Biochemist: The target is a Roadblock/LC7 domain-containing protein from a Nitrosopumilaceae archaeon.

Target sequence: MLSLLPAQITETLDKECAKWLKRSNVIFIRVLNPLGRPVSGGFKDKAPKMSKEREKTLFSQLRLDSTMRKEFNEYLGELDYTIAKRKKMTVISVPITDYLVVVAVKNEENAKKLAEKLIIKFGKIFA

Starting minibinder: MTEEQERLVEKLKEKRSEVGKAYKAVDKEAIKKDEPDPELEALAMILLNEYEALQDEISKVILS

Predicted starting complex, target first:
Amino acid sequence: MLSLLPAQITETLDKECAKWLKRSNVIFIRVLNPLGRPVSGGFKDKAPKMSKEREKTLFSQLRLDSTMRKEFNEYLGELDYTIAKRKKMTVISVPITDYLVVVAVKNEENAKKLAEKLIIKFGKIFA
Amino acid sequence: MTEEQERLVEKLKEKRSEVGKAYKAVDKEAIKKDEPDPELEALAMILLNEYEALQDEISKVILS
Repeated sequence: MLSLLPAQITETLDKECAKWLKRSNVIFIRVLNPLGRPVSGGFKDKAPKMSKEREKTLFSQLRLDSTMRKEFNEYLGELDYTIAKRKKMTVISVPITDYLVVVAVKNEENAKKLAEKLIIKFGKIFA
Repeated sequence: MTEEQERLVEKLKEKRSEVGKAYKAVDKEAIKKDEPDPELEALAMILLNEYEALQDEISKVILS
């Protein structure tokens, strides 16, 4: 059930993620399925690496957080994106369908514009 | 909300908490695997779906 993305969609996701990884300030981009498993994207070659288990824990937690935030959709409306400014990087999370697009960037001056671009680019792919 | 509706929401939240705990335990085991374990992945998905259904049910009672 979770691995039912058409190959054409997966290939398109891979191409779009590759474009994002070419940006000089991108540390990683991941497209996460409903359980938080990566189906596309990756880390930039020079990025500091976590262990695989720590990486899986991070993505699982980020995707579960998206589910938990749905509790207040009736009052607050659906969540468009979140931006977490950390000391070392900014993490942008964009829910699209039951998937989550996560991008980590350094020295980003306008995270809102990046989030909106992610919505447009990845929203079209899942449409 | 009526008192009956408040009791229902409390019971639903208790169930949601129990399902959430089960999900986290199954997911923790699933992510330890080098290769995806189809049975653990399927169970995690069932539990996540139950969690989300309880969220929706709670929201419907609160908004009624």

Structural biologist: All structures and effects on binding here are computed rather than measured, so they may be mistaken.

Biochemist: What does Ser59 to Arg do, in the binder's second helix?

Structural biologist: It scores below the starting design. The serine only grazes the target's Glu71 and Glu74, and arginine rests against Glu74 without forming a salt bridge. Meanwhile, binder Leu48 loses contact with target Thr67, and binder Gln55 with target Glu71, so the long side chain may unsettle its neighbours.

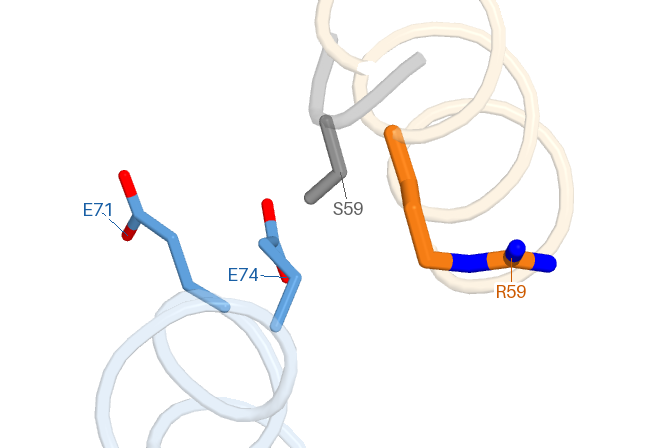
Ser59 to Arg near target Glu71 and Glu74, with the old side chain gray, the new one orange and target residues blue. Throughout, dashed lines are the polar contacts of just the one model drawn; only those that persist from model to model count as bonds in the text.

Biochemist: And Ala44 to Leu, earlier in that helix?

Structural biologist: This mutant is superior by the score and becomes the running best. Both residues lie against the target's Leu35, but leucine offers more hydrophobic surface, which probably makes a fuller fit. Binder Leu48 also takes over from Met45 in contacting target Pro34.

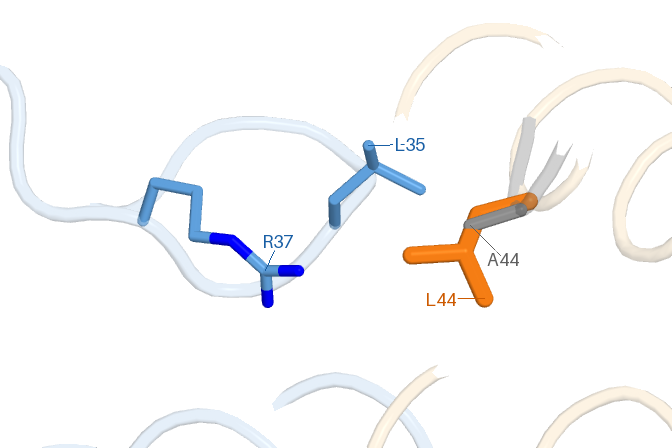
Ala44 to Leu, with target Leu35 and Arg37.

Biochemist: Keeping Leu44, what about Leu63 to Phe, at the binder's C-terminal end?

Structural biologist: It scores level with the running best, which stays. The ring keeps leucine's contact with target Glu74 and also reaches Tyr75, while binder Glu52 loses its salt bridge to target Lys70. The extra contact brings no net benefit.

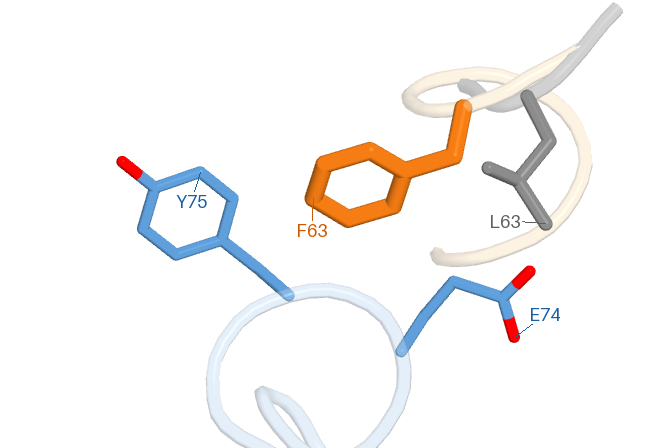
Leu63 to Phe, with target Glu74 and Tyr75.

Biochemist: How does Ser59 to Arg fare with Leu44 present?

Structural biologist: It is inferior by the score here too. Where serine skims the target's Glu71 and Glu74, arginine now hydrogen-bonds to the backbone of target Lys70, and binder Glu52 loses its salt bridge to that lysine. In neither background does arginine form a salt bridge with the nearby glutamates.

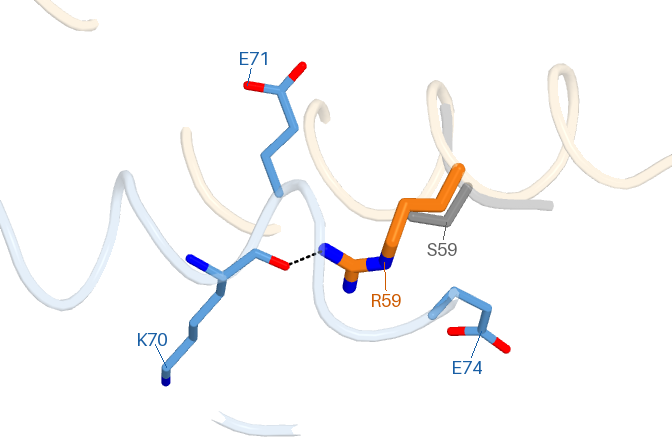
Ser59 to Arg, with target Lys70, Glu71 and Glu74.

Biochemist: What happens with Arg16 to Asn, in the first helix?

Structural biologist: The mutant scores far below the running best. Arg16 makes a salt bridge with target Glu71, and with the shorter, neutral asparagine the binder cannot be placed reliably. That suggests the charge pair helps anchor it.

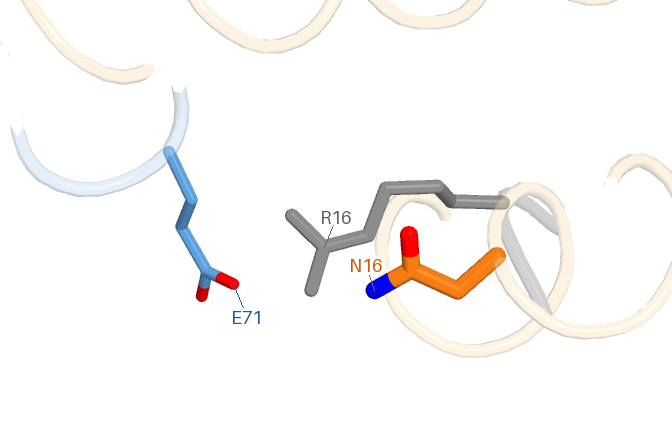
Arg16 to Asn, laid onto the earlier design's pose, with target Glu71.

Biochemist: And Ala30 to Trp, near the end of that helix?

Structural biologist: That one scores below the running best. Alanine only brushes the target's Arg37, whereas tryptophan packs against it, and binder Ile31 gains a contact with target Glu53. These gains don't explain the decline, though a bulky ring might hinder an arginine that already pairs with binder Asp27 and Glu41.

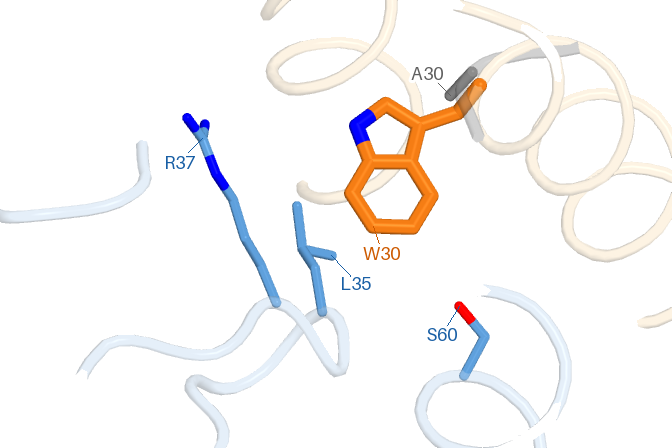
Ala30 to Trp, with target Leu35, Arg37 and Ser60.

Biochemist: What if the binder's Leu44 goes to Val?

Structural biologist: By the score, it is far inferior. Leucine sits against target Leu35, but valine hardly reaches Leu35 or Arg37. Binder Tyr23 also loses target Leu35, Leu48 loses target Pro34, and Gln55 loses its hydrogen bond to the target's Met68 backbone. Since even alanine contacts Leu35, length is probably only part of it, and valine's branching next to the backbone may suit this helix poorly.

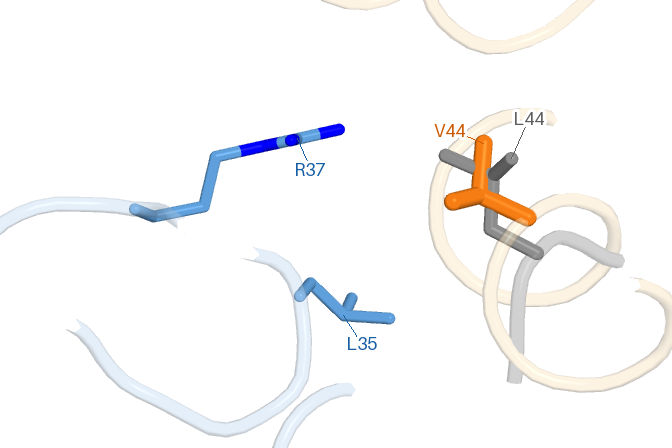
Leu44 to Val, with target Leu35 and Arg37.

Biochemist: How about Tyr51 to Gln, in the second helix?

Structural biologist: It scores far below the running best. The tyrosine lies against the target's Thr67 and Met68, and with glutamine no dependable arrangement of the complex emerges. A flexible polar side chain probably cannot replace a broad ring on that surface.

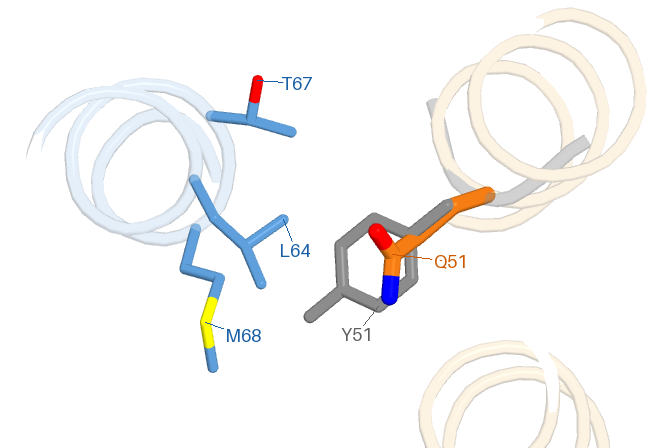
Tyr51 to Gln, laid onto the earlier design's pose, with target Leu64, Thr67 and Met68.

Biochemist: What does Ala30 to Leu give?

Structural biologist: A mutant that is inferior by the score. Like alanine, leucine scarcely meets target Arg37. Binder Met45 regains target Pro34, but binder Ile31 and Lys33 lose their backbone hydrogen bonds with target Lys56, and Ile31 slips off target Thr57. Taken with tryptophan, this suggests that position 30 is better left small.

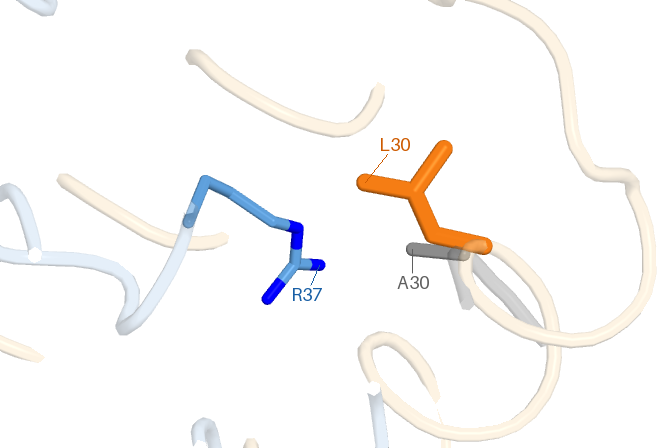
Ala30 to Leu, with target Arg37.

Biochemist: And Asp27 to Gly, a turn earlier?

Structural biologist: The score falls far below that of the running best. Asp27 forms a salt bridge with target Arg37 and a hydrogen bond with target Ser60. Glycine can offer neither, and the binder's placement becomes uncertain. It may also weaken the helix, so the two effects can't be separated.

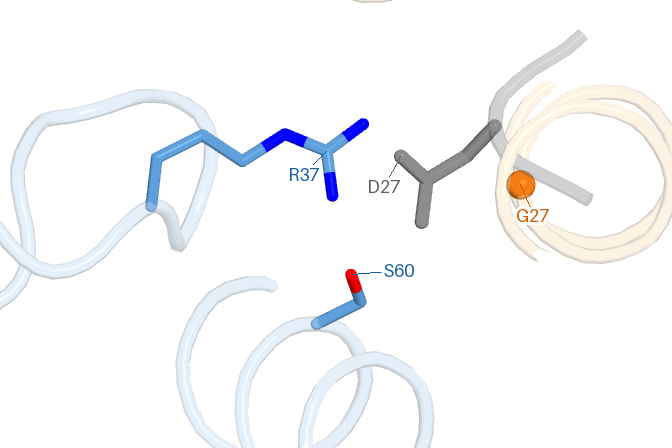
Asp27 to Gly, with target Arg37 and Ser60.

Biochemist: What about Met45 to Tyr, in the second helix?

Structural biologist: The score is essentially unchanged, so methionine stays. It covers the target's Leu2 and Leu35, and tyrosine covers both while adding Pro34. This hydrophobic patch seems to accept either a flexible chain or a ring.

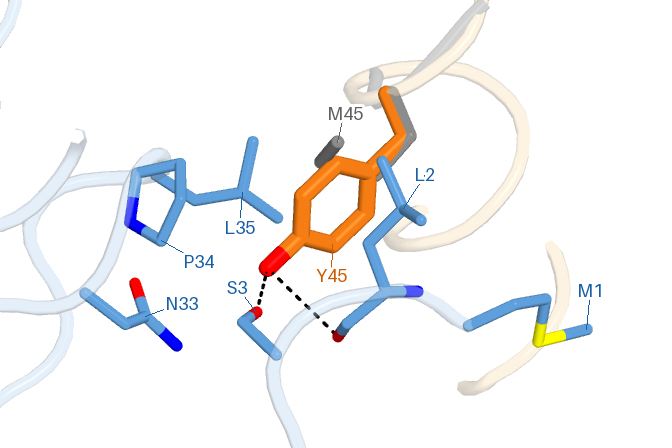
Met45 to Tyr, with target Met1, Leu2, Ser3, Asn33, Pro34 and Leu35.

Biochemist: How does Leu63 to Gln compare?

Structural biologist: It scores about even with the running best. Glutamine rests on target Glu74 as leucine does, so this contact apparently needn't be hydrophobic. Far away, binder Ile31 loses its backbone hydrogen bond with target Lys56, at no evident cost.

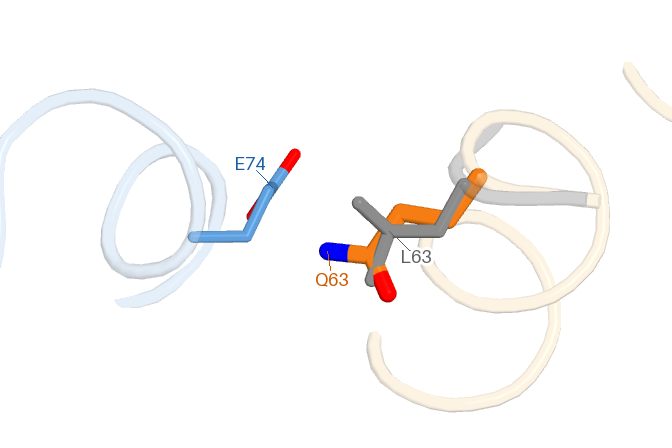
Leu63 to Gln, with target Glu74.

Biochemist: And Leu63 to Lys?

Structural biologist: Again the score is much the same, and leucine stays. Lysine turns the simple contact with target Glu74 into a salt bridge. At the end of a helix, such a pair may be too mobile and exposed to water to add much.

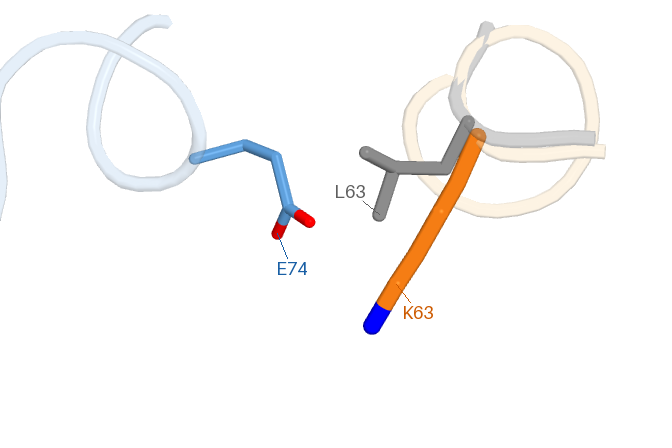
Leu63 to Lys, with target Glu74.

Biochemist: What comes of Gln55 to Asn, in the second helix?

Structural biologist: It is far inferior by the score. Glutamine hydrogen-bonds to the backbone of the target's Thr67 and Met68 and lies against Glu71. Asparagine has the same amide on a chain one carbon shorter, and it only just touches Thr67 and Glu71. Reach therefore seems essential.

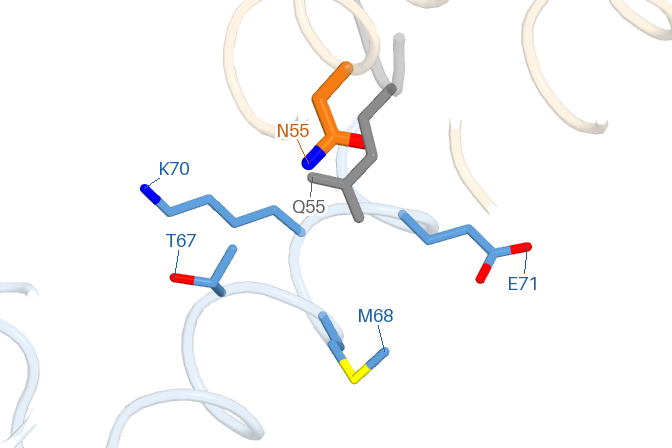
Gln55 to Asn, with target Thr67, Met68, Lys70 and Glu71.

Biochemist: And Gln55 to Arg?

Structural biologist: This also scores far below the running best. Glutamine's hydrogen bonds to the target backbone give way to a complex that can't be modelled with confidence. Arginine has length to spare, so the site probably needs a polar group of the right size at the right distance.

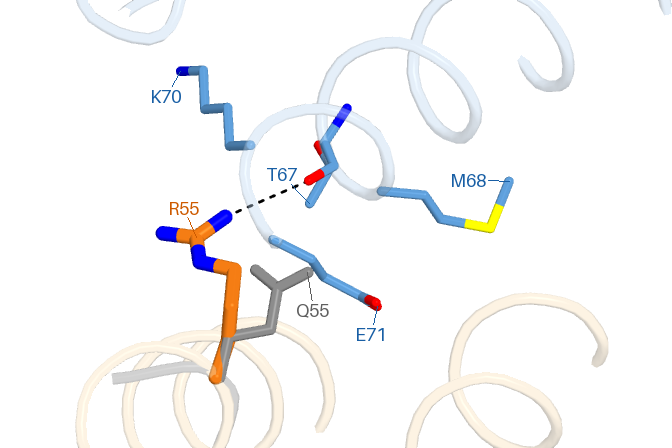
Gln55 to Arg, with target Thr67, Met68, Lys70 and Glu71.

Biochemist: What does Gly20 to Leu do, in the first helix?

Structural biologist: It scores above the running best and takes its place. Glycine makes no lasting contact, whereas leucine packs against the target's Leu64, joining binder Tyr23 and Lys24. Binder Gln55 also gains a contact with target Lys70. Leucine probably fills a hydrophobic gap, and it may steady the helix too.

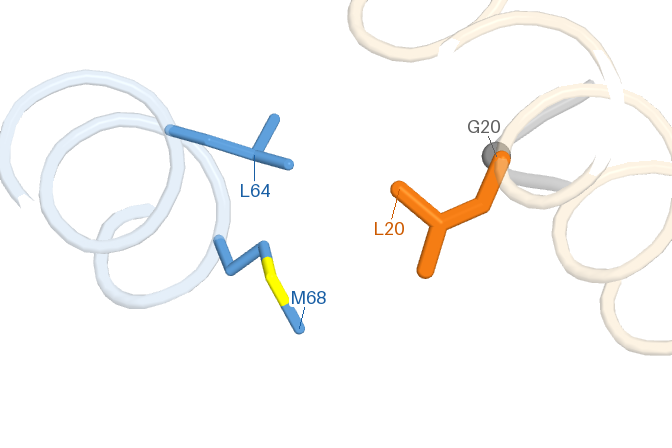
Gly20 to Leu, with target Leu64 and Met68.

Biochemist: With Leu20 and Leu44 both in place, how does Leu63 to Phe do?

Structural biologist: It is on a par with the running best and isn't kept. Phenylalanine again adds target Tyr75 to the Glu74 contact. This time nothing is lost elsewhere, which suggests the added contact is itself worth little.

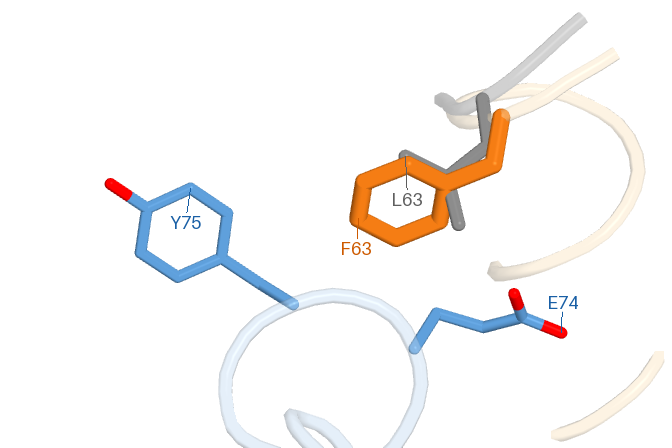
Leu63 to Phe, with target Glu74 and Tyr75.

Biochemist: And Ile46 to Thr, in the second helix?

Structural biologist: The score hardly moves, so isoleucine stays. Neither residue makes steady contact with the target, which probably explains why the change in polarity matters so little.

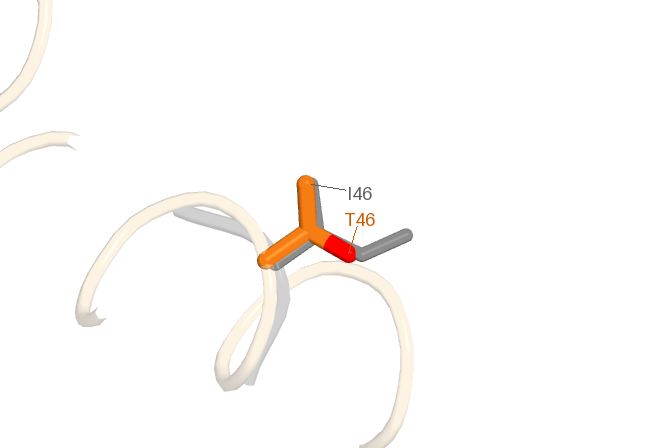
Ile46 to Thr, with no target residue close enough to be drawn.

Biochemist: Which design is best overall?

Structural biologist: The one carrying Ala44 to Leu and Gly20 to Leu. It scores far above the start, and its interface is predicted with confidence.

Final sequence: MTEEQERLVEKLKEKRSEVLKAYKAVDKEAIKKDEPDPELEALLMILLNEYEALQDEISKVILS

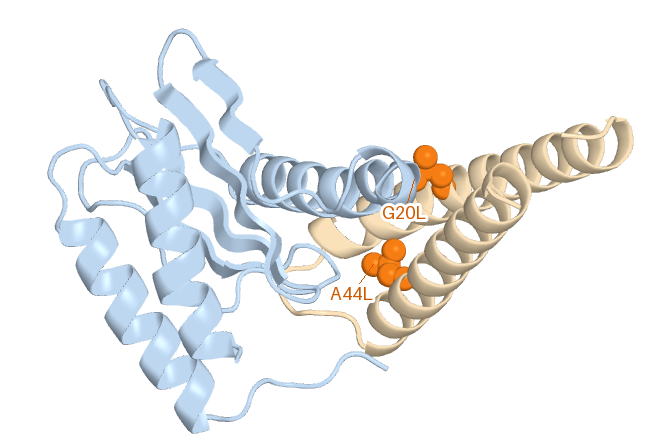
The final complex, with the target pale blue, the binder pale orange and the side chains that differ from the start as orange spheres.

Biochemist: So what does this target want from a binder?

Structural biologist: The predictions favor hydrophobic cover for the target's Leu35 and Leu64, with leucines at binder positions 44 and 20, and an aromatic ring at 51 against target Thr67 and Met68. Methionine or tyrosine serves at 45. Binder Tyr23 and Leu48 add to this packing, though neither is varied here.

They also favor well-placed polar anchors: binder Arg16 for target Glu71, Asp27 for target Arg37 and Ser60, and Gln55 for the target backbone around Met68.

They argue against stripping back those anchors, and against arginine at binder positions 55 or 59, glutamine at 51, valine at 44 and bulk at 30. Positions 46 and 63 tolerate the changes tried, and an added contact or salt bridge at 63 brings no predicted gain in binding.